# Substitutions in a minibinder against a Bacteroidota methyltransferase

This site on methylated-DNA--protein-cysteine methyltransferase from Bacteroidota posed a problem of mixed chemistry. Aromatic and aliphatic side chains lay among charged and polar groups, so a binder had to cover nonpolar surface while offering partners to any polar atoms it removed from water.

Target sequence: MKGSKPHKTSLKKVLPSGQPENDFFNQVWDIVRQVPKGRVTSYGAIAAALGVKSGARMVGWAMNSSHGQTPTVPAHRVVNRLGQLSGKNHFPSPTRMQELLEKEKIRVINDQIIDFEKHFWDPLKEL

Starting binder, 64 residues: MAEEILEKYRKILDKIDDKMHEILDELEEYSGIDKEGIQKRFVSILFELNEIEDELEEEVEEEQ

Predicted complex (target, then binder):
């Protein structure tokens, strides 16, 4: 039975065919959990790995919902294509995303990762 | 020309995305709102719009 209902609390009520957007969020979060400590990836790279051409916007939405998920999603390791901390306002304080990255030896100045290419982790290449 | 249409379409998608965020920000002050459900519905809409973006990108590639 294919549900047309709004996205409520549990995918278990939607039989195996699930709603695509629910599967997408979990797929994004699973990729992000695999980003190694000290590395970062981008919204666009995640989208490409999931076969969603031009899907960085949709990945951004999944990341906005990542905080508080179990197992933990290391949301601080996802940045925009220029290495900027565009998602920082979804953290508990304006500086929390930078603090988490700096604990992993990633320098951030003015919301910009320094030596971004050095830290970049591309899921298509490294998974 | 397909390139000009694609660029205009992307700007419209950016504006729609901004409005979706504004709506959710305005809803923060209300209780009982299924904000997560609304976010998922917004993303579903964006996936539908992305299909057109993909078609336009194919046209641009074919014109090159």
């Amino acid at each position: 039975m294919k549900g047309s209902k709004p996205h409520k609390t549990s995918l278990k009520k939607v039989l195996p065919s699930g709603q695509p957007e629910n599967d997408f969020f979990n797929q994004v979060w699973d990729i992000v959990r695999q980003v190694p400590k000290g590395r970062v990836t981008s919204y666009g790279a995640i989208a490409a790995a999931l076969g969603v051409k031009s899907g960085a916007r949709m990945v951004g939405w999944a990341m906005n919902s990542s905080h508080g998920q179990t197992p933990t999603v290391p949301a601080h390791r996802v940045v925009n294509r220029l290495g900027q901390l565009s998602g920082k306002n979804h953290f508990p304080s304006p500086t929390r995303m930078q603090e988490l990255l700096e604990k992993e030896k990633i320098r951030v100045i003015n919301d910009q990762i320094i030596d971004f290419e050095k830290h970049f982790w591309d899921p298509l290449k490294e998974l | 020309m397909a390139e000009e249409i694609l660029e205009k379409y992307r700007k419209i998608l950016d504006k729609i995305d901004d409005k979706m965020h504004e709506i959710l920000d305005e809803l923060e002050e209300y209780s009982g709102i299924d904000k997560e459900g609304i976010q998922k519905r917004f993303v579903s809409i964006l996936f539908e719009l992305n299909e057109i973006e993909d078609e336009l990108e194919e046209e641009v590639e074919e014109e090159q």

All structures and outcomes here were computed by a predictive model, and none was measured at the bench.

The binder approached the site with two helices. Each variant was made from, and compared with, the best design so far, called the parent. Target residues are labelled as such, and all others belong to the binder.

## Leu13Val/Phe47Asn

Leu13Val/Phe47Asn was predicted to be neutral, and the parent was kept. In helix 1, Val13 rested against target Arg57 as leucine had. In helix 2, Phe47 had covered target Phe24, Val52 and Met58, whereas the polar Asn47 met target Pro16. The binder shifted, and new contacts, including a hydrogen bond from Asn50 to target Arg57, may have offset the lost packing.

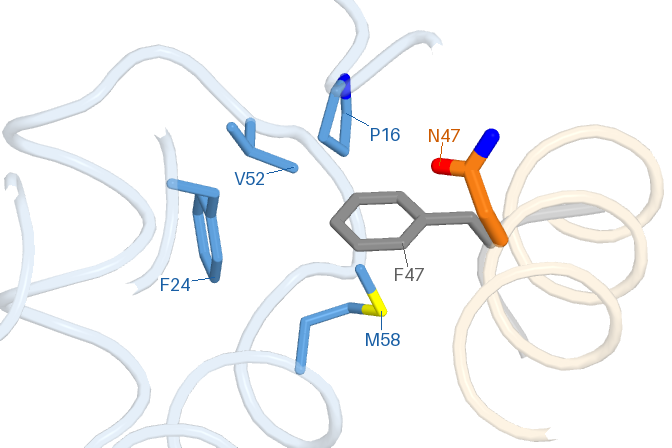
Phe47Asn, with the old side chain in gray, the new one in orange and target Pro16, Phe24, Val52 and Met58 in blue. These views use one predicted model apiece and draw its polar contacts as dashes; a bond that most other predictions lack is treated as absent in the text.

## Asp17Ala/Lys40Ser

Asp17Ala/Lys40Ser was a far poorer predicted binder. Ala17 in helix 1 touched target Trp61 but could not accept its hydrogen bond as aspartate had, and Ser40 in helix 2 touched target Asn22 without the lysine's hydrogen bond. The binder moved, taking Met20 and His21 off target Trp61. The lost polar links may have helped hold the helices in register.

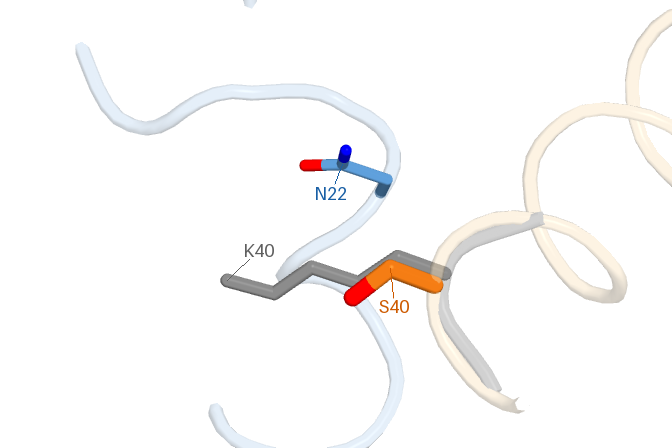
Lys40Ser beside target Asn22, with the old binder superimposed on the new pose.

## Lys40Phe/Leu46Phe/Glu58His

Lys40Phe/Leu46Phe/Glu58His, all in helix 2, was expected to reduce affinity. Phe40 exchanged the hydrogen bond to target Asn22 for packing against target Glu21 and Phe25. Phe46 stayed on target Met58 but left target Trp61 for target Arg57, while position 58 lost only a glancing contact. Extra aromatic surface apparently did not repay what was given up.

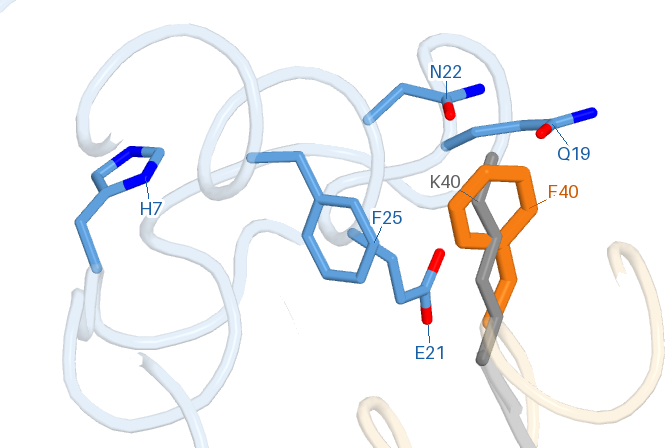
Lys40Phe with target Gln19, Glu21, Asn22 and Phe25.

## Leu13Tyr/Asp54Trp

Leu13Tyr/Asp54Trp was predicted to be strongly deleterious. Leu13 had lain against target Arg57, and Asp54 in helix 2 had grazed target Lys53. The variant could not be placed reliably, so crowding by the larger rings remained only a guess.

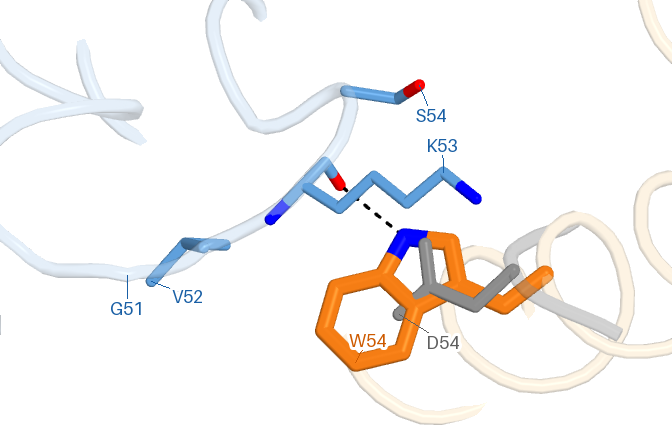
Asp54Trp with target Gly51, Val52, Lys53 and Ser54.

## Phe47Trp/Asn50Thr

Phe47Trp/Asn50Thr was a better predicted binder and became the parent. Trp47 retained target Phe24 and Met58, gave up target Val52 and reached target Pro20 and Glu21. The broader indole plausibly covered this helical surface more fully than a phenyl ring.

A turn along helix 2, Thr50 lost the asparagine's hydrogen bond to the backbone of target Lys53 and settled against target Ser54 and Met58. Asp54 gained hydrogen bonding to target Ser54, while Glu57 lost its salt bridge to target Lys53. Neither substitution was tested alone, so the gain belonged to the pair.

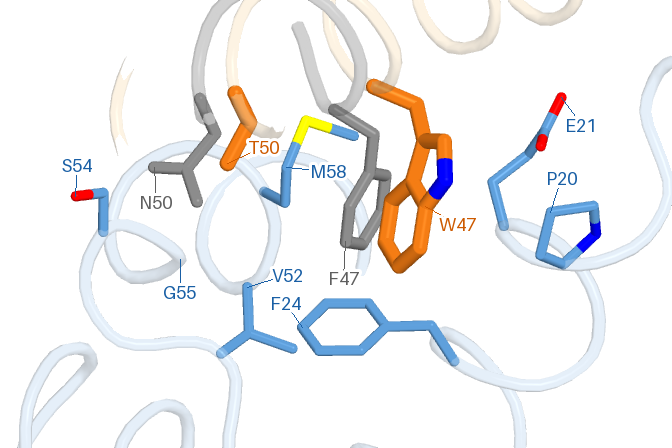
Phe47Trp/Asn50Thr with target Pro20, Glu21, Phe24, Val52, Ser54 and Met58.

## Arg10Lys/Leu46Phe/Glu57Asp

A large reduction in affinity was expected from Arg10Lys/Leu46Phe/Glu57Asp. Leu46 had spanned target Met58 and Trp61, but Phe46 met only the tryptophan. Yet Lys10 in helix 1 and Asp57 in helix 2 turned marginal contacts into hydrogen bonds, with target Arg57 and Ser54 respectively. Phenylalanine may again have fitted poorly, but the contacts did not explain the size of the drop.

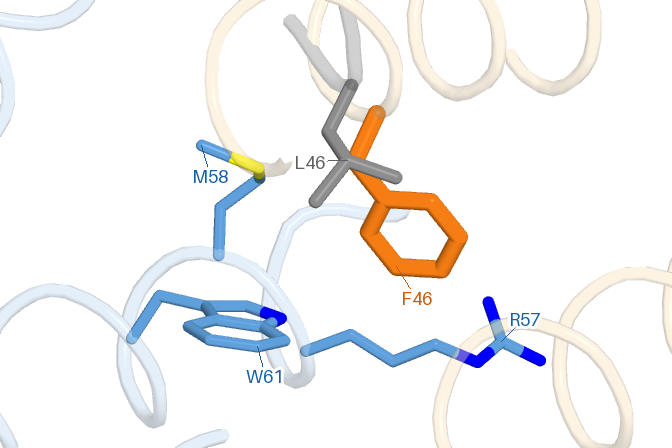
Leu46Phe with target Arg57, Met58 and Trp61.

## Ser44Lys/Glu51Met/Asp54Glu

Ser44Lys/Glu51Met/Asp54Glu, in helix 2, was expected to enhance affinity and was carried forward. Asp54 had hydrogen-bonded only to target Ser54. Glu54, longer by a methylene, kept that bonding, extended it to the backbone of target Lys53 and lay along the target loop from Val52 to Ser54.

Lys44 leaned on target Glu21 where serine had made a hydrogen bond, and Met51 brushed target Val52 where glutamate had made no lasting contact. Better reach into the loop was a plausible reason for the gain, though it was not isolated.

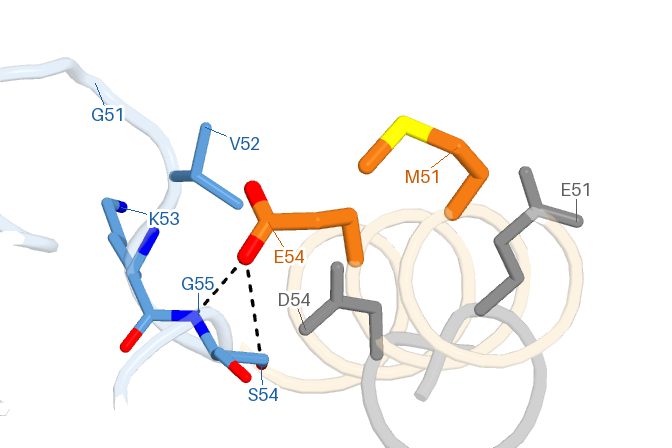
Asp54Glu and Glu51Met with the target segment from Gly51 to Gly55.

## Met20Trp/Leu46Ile

Met20Trp/Leu46Ile gave a much poorer predicted binder. Trp20 in helix 1 met target Trp61 as methionine had, but Ile46 left that ring for target Met58. Val43 also came off the ring, and Gln39 lost its hydrogen bond to target Ser65. Added bulk or altered branching may have disturbed a close fit, even though both positions stayed hydrophobic.

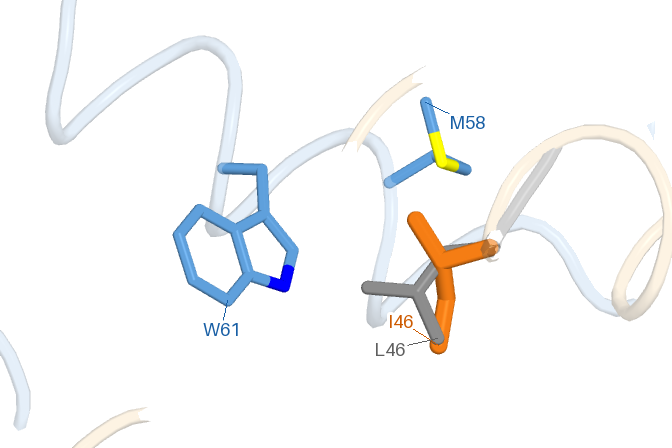
Leu46Ile with target Met58 and Trp61.

## Asp14Tyr/His21Gln/Glu57Leu

Asp14Tyr/His21Gln/Glu57Leu was predicted to be highly deleterious, and no dependable binding mode emerged. In the parent's helix 1, Asp14 had formed a salt bridge with target Arg57, and His21 had touched target Trp61 and hydrogen-bonded to target Asn64. Glu57 had engaged target Lys53 and Ser54. Changing such widely spaced polar contacts together may have left too little to orient the binder.

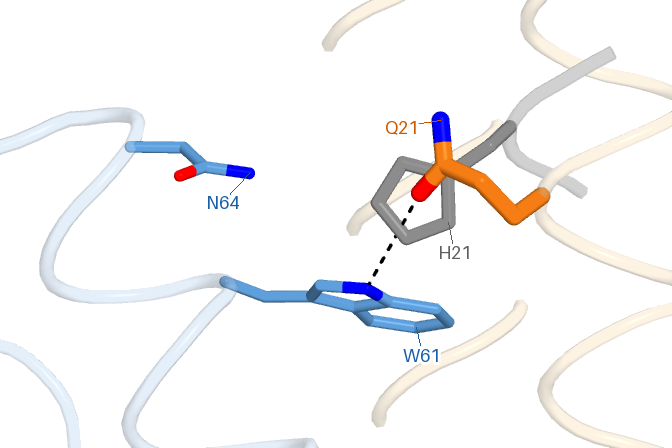
His21Gln with target Trp61 and Asn64.

## Met20Ile/Trp47His

Affinity was expected to fall sharply with Met20Ile/Trp47His. Ile20 preserved the contact with target Trp61. His47, however, only skimmed target Met58 and abandoned target Pro20, Glu21 and Phe24, while Glu53 lost its salt bridge to target Arg57. The smaller, more polar ring was the likelier cause, although isoleucine could have contributed.

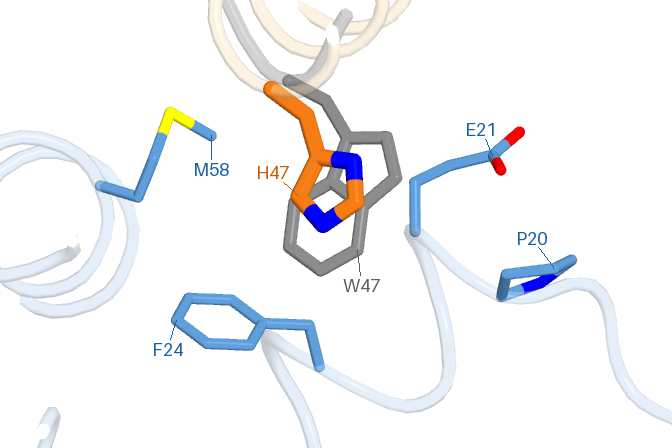
Trp47His with target Pro20, Glu21, Phe24 and Met58.

## Leu13Asp/Leu24Phe

Leu13Asp/Leu24Phe, in helix 1, was a far poorer predicted binder. Despite its complementary charge, Asp13 hardly reached target Arg57, against which leucine had packed. Phe24 remained on target Trp61, but Thr50 lost its packing with target Met58, as did Glu54 with target Ser54. Changes in one helix thus seemed to loosen the other.

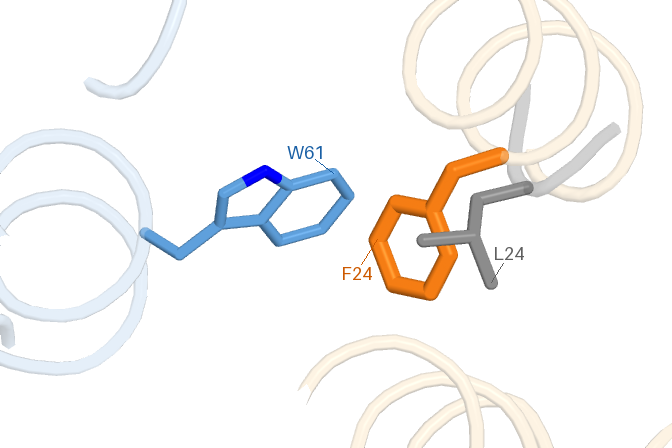
Leu24Phe with target Trp61.

## His21Phe/Thr50Tyr

His21Phe/Thr50Tyr was expected to reduce affinity greatly, and the modelled complex was too uncertain to interpret. Phenylalanine could not reproduce the histidine's hydrogen bond to target Asn64, and tyrosine may have been too large for the threonine's place against target Met58.

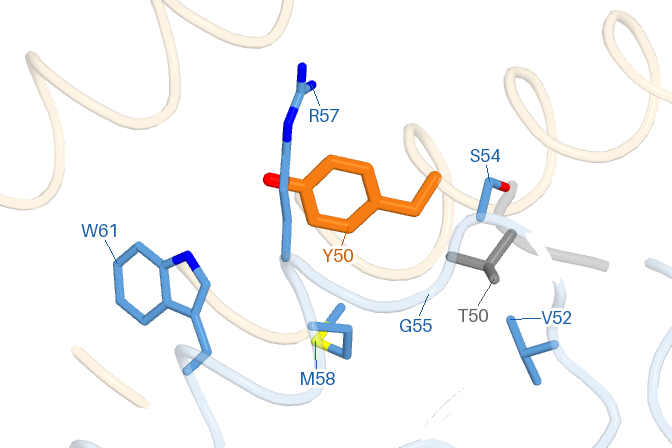
Thr50Tyr with target Val52, Ser54, Gly55, Arg57, Met58 and Trp61.

## Asp17Leu/Glu57Asp/Glu61Gln

The prediction for Asp17Leu/Glu57Asp/Glu61Gln was strongly deleterious. Leu17 lay against target Arg57 and Trp61 but offered no acceptor for the indole NH. Near the end of helix 2, the shorter Asp57 let go of target Lys53 and Ser54, and uncharged Gln61 lost the salt bridge to that lysine. Any of these polar losses could have mattered.

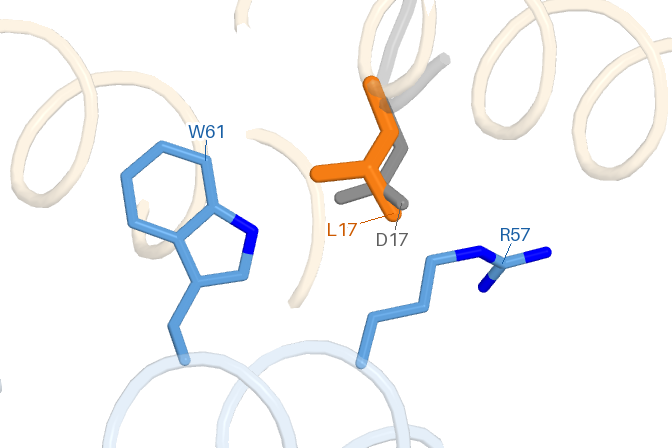
Asp17Leu with target Arg57 and Trp61.

## Asp17Asn/Glu61Asp

Asp17Asn/Glu61Asp was a comparable predicted binder and was not adopted. Asn17 preserved both the packing against target Arg57 and the hydrogen bond to target Trp61, and Asp61 still paired with target Lys53. Alongside the alanine and leucine variants, this suggested that hydrogen bonding mattered more than charge at position 17.

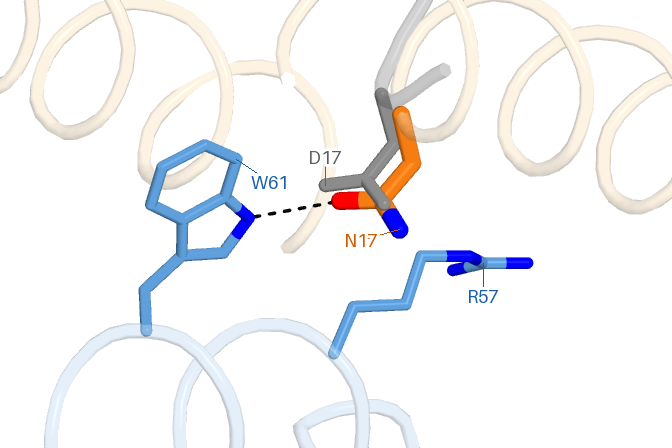
Asp17Asn with target Arg57 and Trp61.

## Arg41His/Glu54Gln

Arg41His/Glu54Gln was predicted to be neutral, leaving the parent in place. Position 41 in helix 2 had no persistent target contact with either side chain. Gln54 lost target Ser54 but still touched target Val52 and hydrogen-bonded to the backbone of target Lys53, while Leu46 regained target Met58. Length therefore appeared more important than charge at position 54.

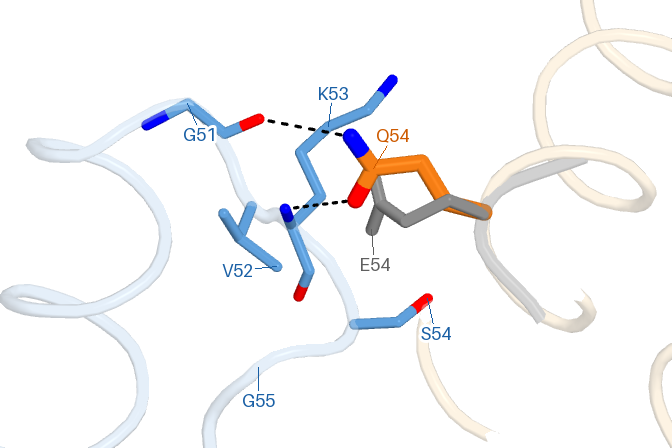
Glu54Gln with the target segment from Gly51 to Gly55.

## Met51Leu/Glu53Asn

Met51Leu/Glu53Asn made a much poorer predicted binder. In helix 2, Asn53 hydrogen-bonded to target Ser54 but could not replace the glutamate's salt bridge with target Arg57. Leu51 gave up only a faint contact with target Val52, making the lost charge pair the stronger suspect. Further away, Leu46 slipped off target Trp61.

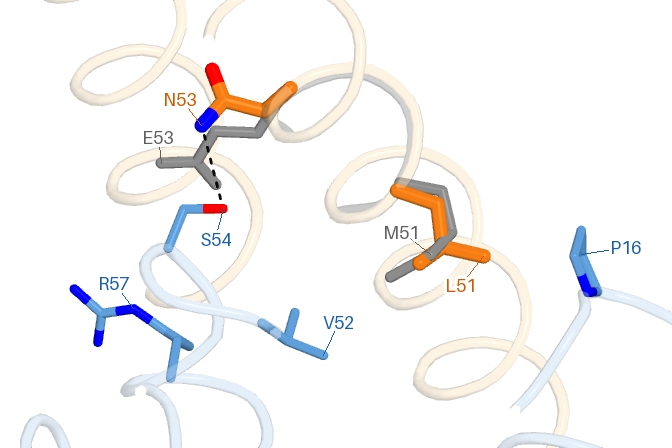
Glu53Asn and Met51Leu with target Pro16, Val52, Ser54 and Arg57.

## Met20Trp/Glu57His

Met20Trp/Glu57His was expected to reduce affinity. Though larger than methionine, Trp20 made only slight contact with target Trp61. His57 merely grazed target Lys53 and Ser54, where glutamate had packed and hydrogen-bonded. As in the earlier Trp20 variant, Gln39 lost its hydrogen bond to target Ser65, suggesting that the bulky ring unsettled its surroundings.

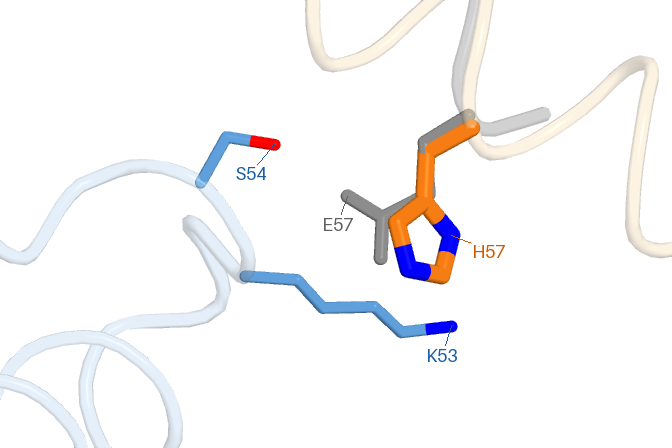
Glu57His with target Lys53 and Ser54.

## Asp14Trp/Thr50Asp

Asp14Trp/Thr50Asp was predicted to be severely deleterious, with no trustworthy placement on the target. It removed the carboxylate that had paired with target Arg57 and introduced one where threonine had touched the nonpolar target Met58. Either breaking a salt bridge or burying an unpaired charge could have been costly.

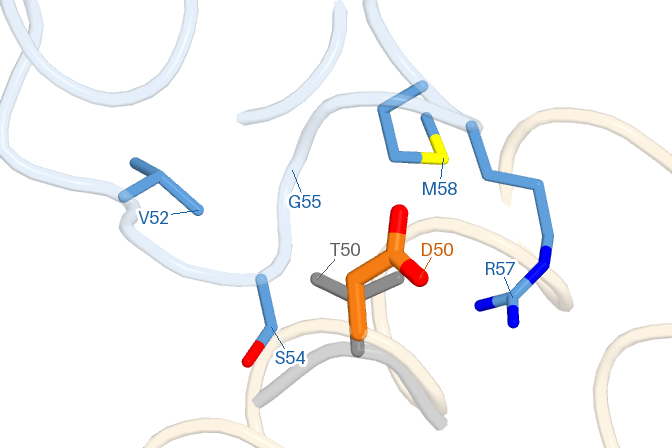
Thr50Asp with target Val52, Ser54, Arg57 and Met58, the variant superimposed on the parent's pose.

## Met1Ser/Glu57Leu

Met1Ser/Glu57Leu was predicted to be beneficial and was kept. Position 1, at the binder's N-terminus, made no stable target contact before or after. Leu57 gave up the hydrogen bond to target Ser54 but stayed against target Lys53, and Leu46 regained target Met58. Leucine may have suited the lysine's aliphatic stem while Glu61 paired with its charge. The earlier loss with Asp14Tyr/His21Gln/Glu57Leu thus probably arose from the helix 1 substitutions.

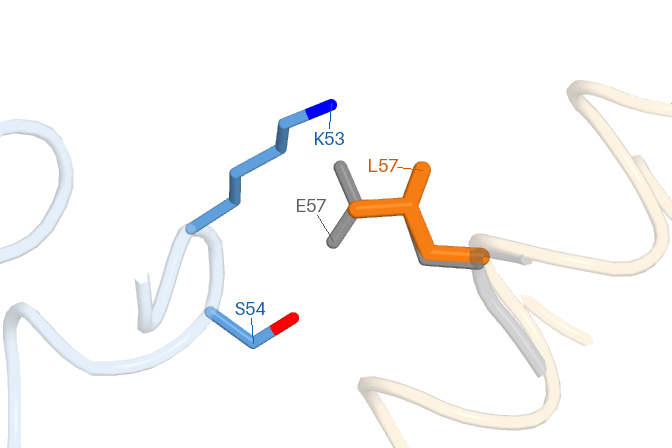
Glu57Leu with target Lys53 and Ser54.

## Met1Ser/Ser44Lys/Phe47Trp/Asn50Thr/Glu51Met/Asp54Glu/Glu57Leu

These accumulated substitutions gave the best design overall, a far better predicted binder than the start, with a confidently modelled interface.

Final sequence: SAEEILEKYRKILDKIDDKMHEILDELEEYSGIDKEGIQKRFVKILWELTMIEEELLEEVEEEQ

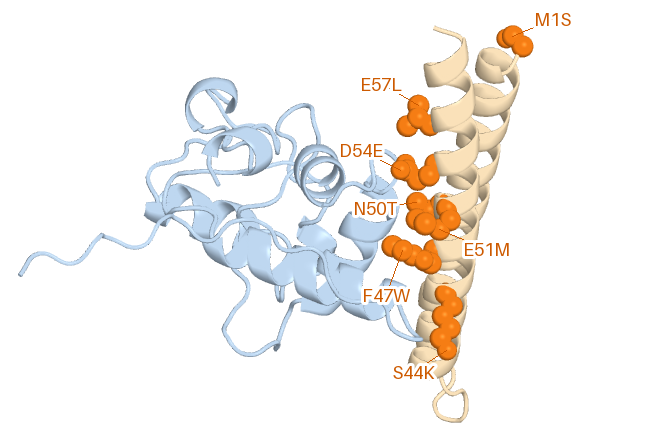
The final complex, with the target in pale blue, the binder in pale orange and side chains that differ from the start as orange spheres.

## What the predictions favored

The predictions favored a close-fitting cradle for target Trp61, formed by Met20, His21, Leu24, Gln39, Val43 and Leu46, with a hydrogen-bond acceptor, aspartate or asparagine, at position 17. Beside it, they favored tryptophan at 47 over target Pro20, Glu21, Phe24 and Met58, paired with a small, uncharged threonine at 50.

The target's basic residues were best served by both charge pairing and nonpolar packing: Asp14, Glu53 and Leu13 for target Arg57, and an acid at 61 plus Leu57 for target Lys53. The neighboring target loop suited a long acceptor, glutamate or glutamine, at binder position 54.

The predictions argued against aromatic residues at binder positions 13, 14, 20, 24, 40, 46, 50 and 54, aspartate at 13 or 50, and histidine in place of Trp47. They also disfavored replacing His21, removing the acids at 14 or 53, and making 17 nonpolar. Because every variant combined substitutions, these preferences at single positions remained inferences.